The target is PhnH, a phosphonate C-P lyase system protein from Hahellaceae.

Target sequence: MNTMVSGLQDASTQAQQIFRNILGAMAEPGRLFQLDKLDGPAGLNSATWQSCLALADLDTNIWIEPAVRTPQALDALRFHTGCRYTEQAEDADFAIASSNLSTPLSTFKQGSDEYPDRSCTLIVQVSDLTRGQRLRLTGPGIQSERTITIADISPDWVAQLQFNRKAFPCGIDLILTSGELLMALPRTTQITLINECASKETTCTSQ

Starting nanobody, numbered sequentially along its chain: EVQLVESGGGVVQPGGSLRLSCVASRITSGLQIMAWYRQTPGNQRDWLATILRKDRIKYADSVKGRFTVSRDNAKNTVYLQMNSLRPEDTALYYCRDFSYQYWGQGTLVTVSS

Every structure and outcome here is a computed prediction, not a laboratory measurement.

## L52→I

Q: Is the L52→I variant, altered in CDR2, predicted to bind more tightly than its parent, the starting nanobody?

A: No, far less tightly. Binder L52 rests against target L181, but with isoleucine no reliable binding arrangement emerges. Branching nearer the backbone may fit poorly, though there are no contacts to confirm this. L52 stays.

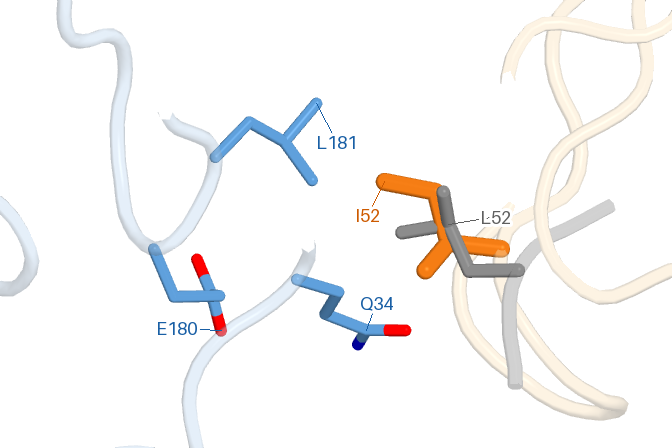
L52→I near target Q34, E180 and L181, with the old side chain gray, the new one orange and target residues blue. Here and below, any dashes link polar atoms that lie close in one sampled model; a bond that most other predictions lack is treated as absent in the text.

## I33→K and Y100→F

Q: What do I33→K in CDR1 and Y100→F in CDR3 do to the modelled strength of the complex?

A: They weaken it greatly. In the parent, I33 only grazes target L32 and Q34, while Y100 lies against target R31 and hydrogen-bonds through its backbone to target R146. The variant has no clear placement, and we cannot tell whether the added charge or the missing hydroxyl is responsible. Neither substitution is kept.

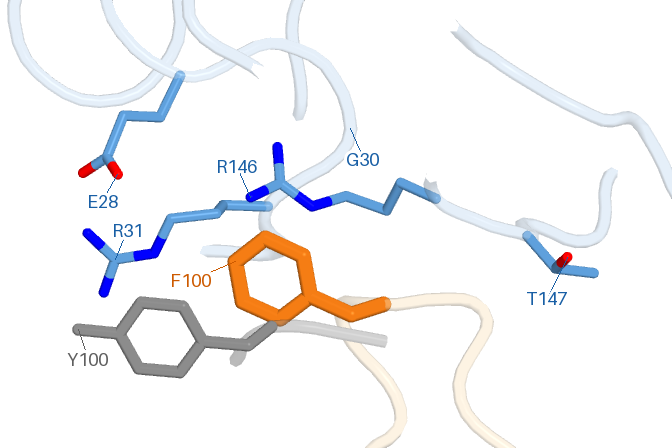
Y100→F, laid onto the parent's pose, near target E28, G30, R31, R146 and T147.

## L52→D

Q: Does L52→D damage predicted binding?

A: It doesn't; predicted binding is about the same. Aspartate gives up target L181 but touches and hydrogen-bonds to target Q34. Binder R96 also gains a hydrogen bond to the backbone of target T130, and binder R56 no longer sits near the like charge of target K37. These changes may offset the lost hydrophobic contact. The parent stays.

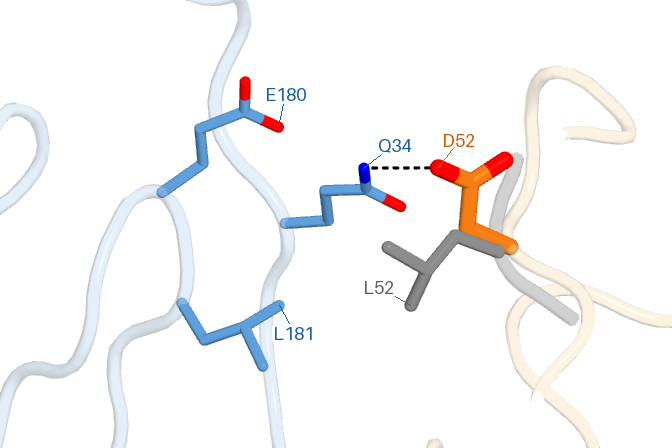
L52→D beside target Q34, E180 and L181.

## R53→G and S99→P

Q: Would a variant with R53→G in CDR2 and S99→P in CDR3 be preferred over the parent?

A: No, the parent is expected to bind far better. Its R53 hydrogen-bonds with target Q34 and forms a salt bridge with target D36, while its S99 backbone bonds to target R31. The variant finds no convincing position. Glycine loosens a backbone and proline constrains it, so either could disturb these loops.

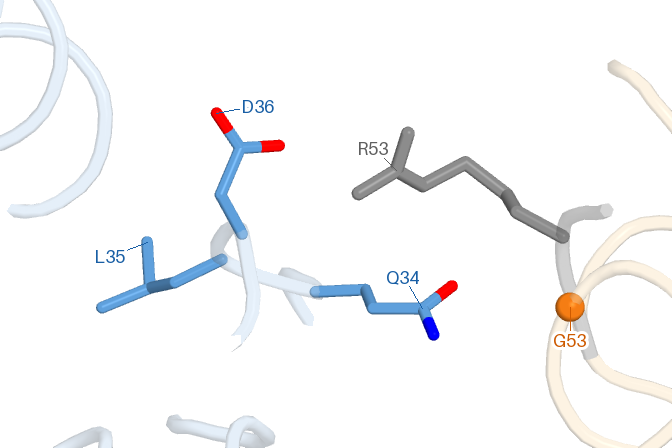
R53→G beside target Q34, L35 and D36.

## F98→W

Q: Does F98→W in CDR3 give tighter predicted binding?

A: No, much weaker. Binder F98 sits against target L32 and T130, sharing a backbone hydrogen bond with the former. With tryptophan the complex cannot be modelled reliably, perhaps because the larger ring lacks room. F98 stays.

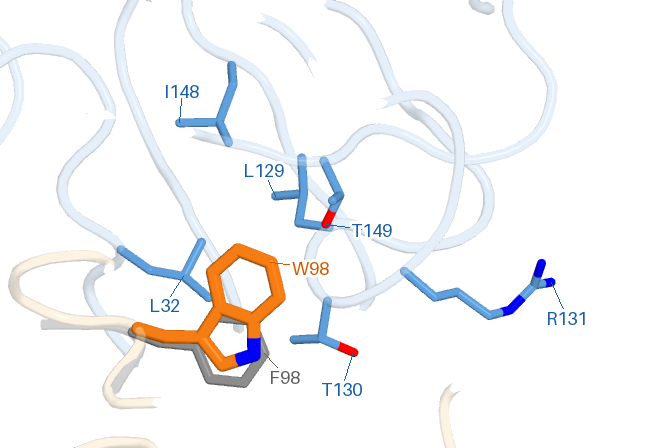
F98→W among target L32, L129, T130, R131, I148 and T149.

## L52→N

Q: What does L52→N do to the computed strength of the complex?

A: It weakens it sharply, and the parent stays. Leucine's contact with target L181 gives way to no dependable arrangement. Asparagine is nearly the shape of the tolerated aspartate, so lost hydrophobicity alone is a poor explanation. Charge may matter, but the contacts do not settle it.

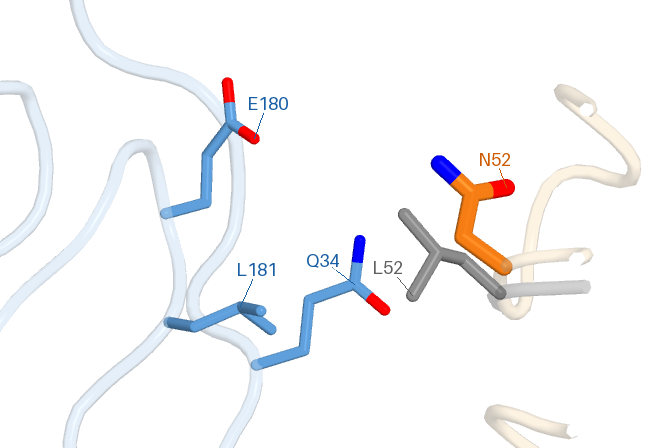
L52→N beside target Q34, E180 and L181.

## I33→H

Q: Does I33→H damage predicted binding?

A: It does; predicted binding suffers. Where isoleucine brushes target L32 and Q34, histidine presses against Q34 and hydrogen-bonds to it. Binder S99 and Y100 also gain hydrogen bonds, to target L32 and R31 respectively. These gains do not explain the decline, and they caution against judging a design by its hydrogen bonds. I33 stays.

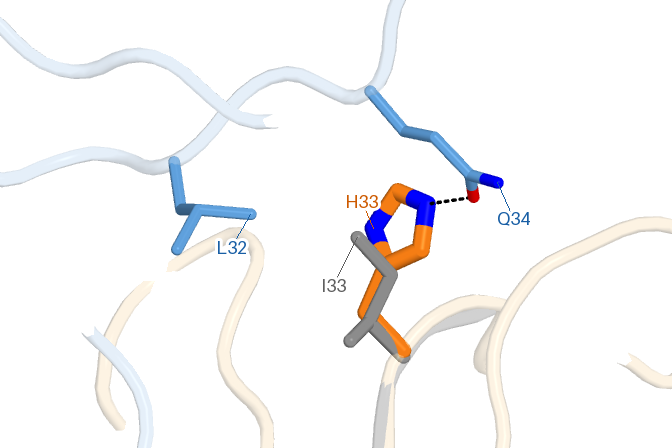
I33→H beside target L32 and Q34.

## I33→F

Q: Would the I33→F variant be preferred over the parent?

A: Yes, it is predicted to bind better. A glancing contact becomes packing against target L32, F33, Q34 and L181, suggesting that the larger nonpolar side chain reaches a mostly hydrophobic patch. Binder K54 gains a salt bridge with target D36, and binder R96 a hydrogen bond to the backbone of target T130. This variant becomes the parent.

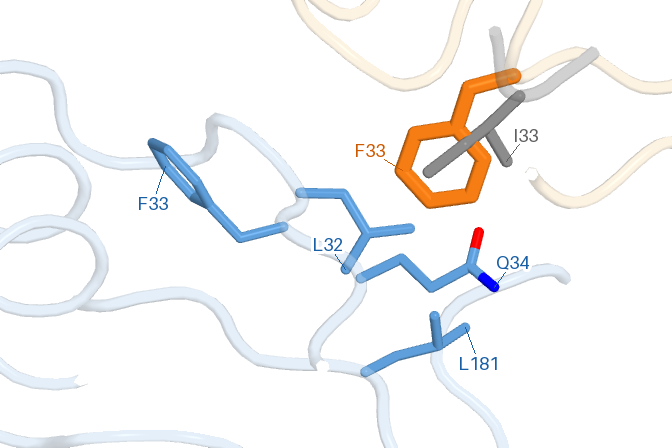
I33→F among target L32, F33, Q34 and L181.

## L52→F and K58→E

Q: With L52→F and K58→E, both in CDR2, is the nanobody expected to bind more tightly?

A: Yes, more tightly. In this parent L52 leans on target Q34, whereas F52 spans target Q34 and L181, although binder F33 loses touch with target F33. Binder position 58 makes no lasting contact with either charge. The ring's reach is a plausible cause, but the substitutions are not tested separately. Both pass into the new parent.

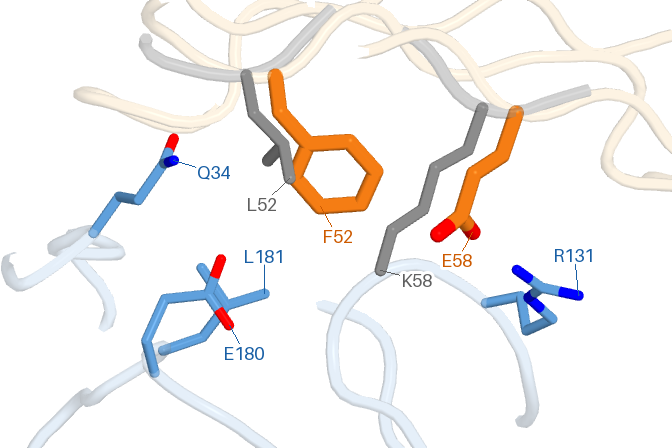
L52→F and K58→E with target Q34, R131, E180 and L181.

## E58→S and S99→R

Q: What do E58→S and S99→R do to the predicted strength of the complex?

A: They weaken it greatly. The parent's E58 has no steady partner and its S99 backbone bonds to target R31, while the variant's placement is uncertain. A bulky arginine may crowd CDR3, but an effect from position 58 cannot be excluded. Both substitutions are dropped.

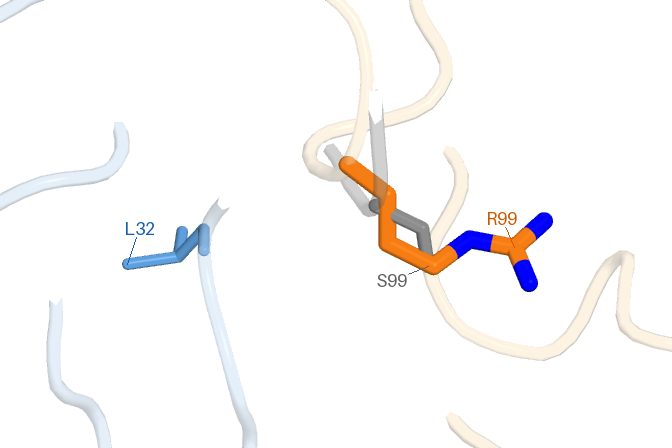
S99→R, laid onto the parent's pose, beside target L32.

## F52→K

Q: Does F52→K harm modelled binding?

A: It does, severely. Lysine keeps the contact with target Q34 and forms a salt bridge with target E180, and binder R53 regains its bridge to target D36. Packing against target L181 is lost, but aspartate loses that harmlessly in an earlier parent. A positive charge here, near the basic residues of CDR2, may be the greater cost. F52 stays.

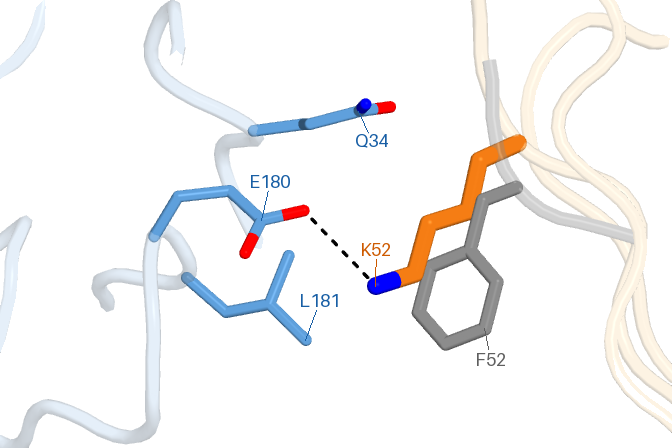
F52→K beside target Q34, E180 and L181.

## F98→L

Q: Would the F98→L variant be preferred for engaging the target?

A: Yes, it is computed to bind better. Leucine still nestles against target L32 and T130. The backbone hydrogen bond with target L32 passes from binder position 98 to S99, which releases target R31. Given the tryptophan result, a smaller side chain may let the loop settle more comfortably. This variant is the new parent.

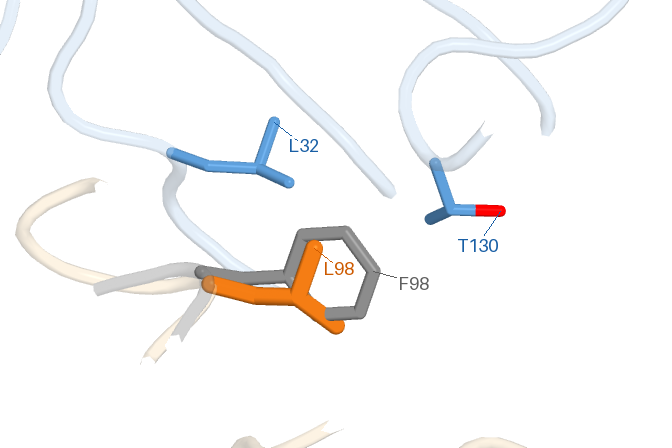
F98→L beside target L32 and T130.

## R53→H and R96→D

Q: Do R53→H in CDR2 and R96→D in CDR3 tighten predicted binding?

A: No, they loosen it greatly. The parent's R53 contacts target Q34, and its R96 hydrogen-bonds to target T149 and the T130 backbone. No trustworthy complex emerges for the variant. A short, acidic aspartate probably cannot replace arginine's bonds, though the histidine may contribute too. Neither is kept.

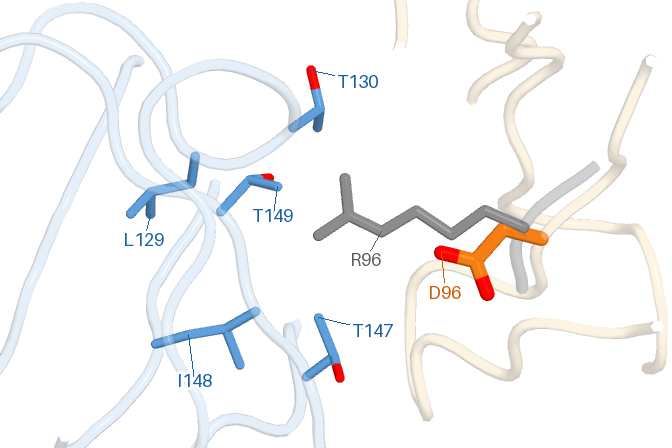
R96→D among target L129, T130, T147, I148 and T149.

## F33→M

Q: What does the binder substitution F33→M do to the modelled strength of the complex?

A: Nothing notable. Methionine keeps the ring's contacts with target L32 and L181 and adds target F33 and Q34, while binder R53 gains a salt bridge with target D36. Nonpolar reach seems to matter more here than aromaticity. The parent stays.

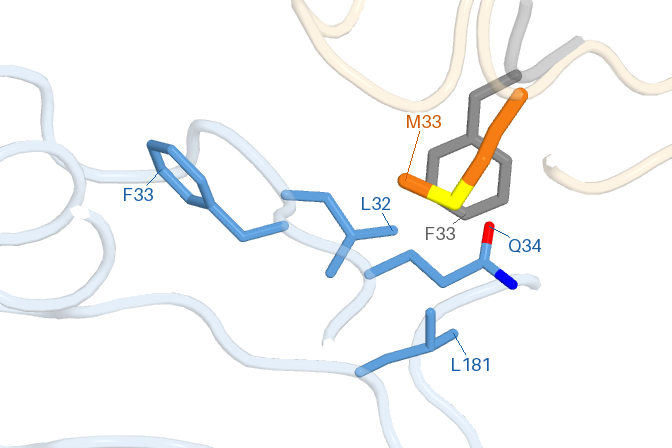
F33→M among target L32, F33, Q34 and L181.

## R53→F

Q: Would the R53→F variant be preferred over the parent?

A: No; neither is predicted to bind better. Phenylalanine, like arginine, lies against target Q34 and hydrogen-bonds to it through the backbone. Neither contact requires a charge, which may explain the tolerance. R53 stays.

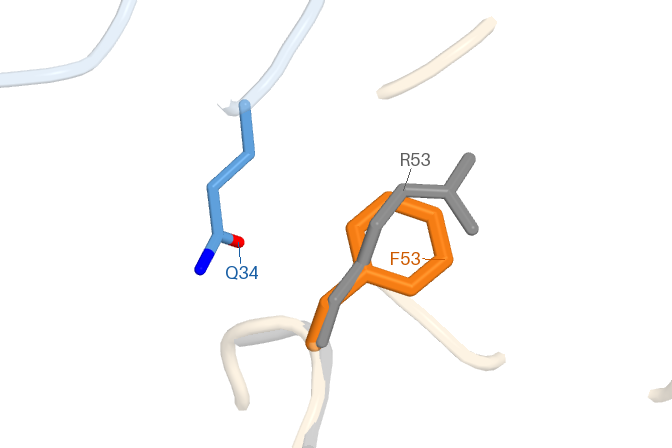
R53→F beside target Q34.

## What PhnH wants from a binder

The best design carries I33→F, L52→F, K58→E and F98→L. Its interface is modelled with confidence, and it is predicted to bind far better than the starting nanobody.

Final sequence: EVQLVESGGGVVQPGGSLRLSCVASRITSGLQFMAWYRQTPGNQRDWLATIFRKDRIEYADSVKGRFTVSRDNAKNTVYLQMNSLRPEDTALYYCRDLSYQYWGQGTLVTVSS

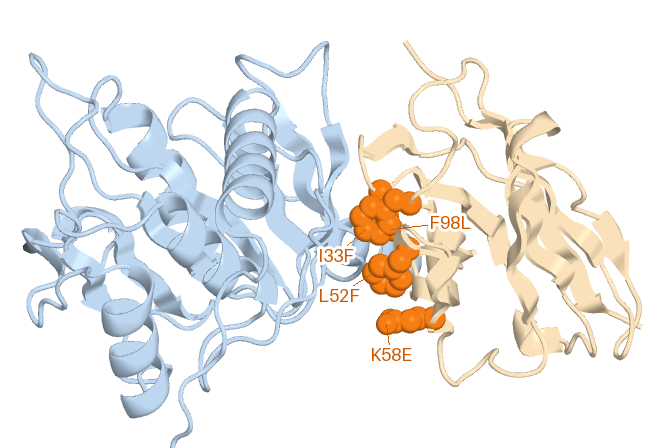
The final complex, with the target pale blue, the binder pale orange and side chains that differ from the start as orange spheres.

The predictions favor nonpolar packing around target L32, Q34 and L181. That means phenylalanine or methionine at binder position 33, leucine at 98, and phenylalanine at 52, a gain seen only together with E58. Position 53 accepts arginine or phenylalanine.

Polar contacts surround this patch. Binder K54 and R56 pair with target D36 and E180, binder R96 bonds to target T130 and T149, and the backbones of binder S99 and Y100 bond to target L32 and R146. The framework contributes too, with Y37, W47 and W103 meeting target T130, R131 and T147 respectively, although no variant tests them.

The predictions disfavor histidine at binder position 33, tryptophan at 98, and isoleucine, asparagine or lysine at 52. Paired substitutions also suggest, less certainly, keeping arginine at 96 and serine at 99. An added hydrogen bond or salt bridge does not by itself ensure better predicted binding.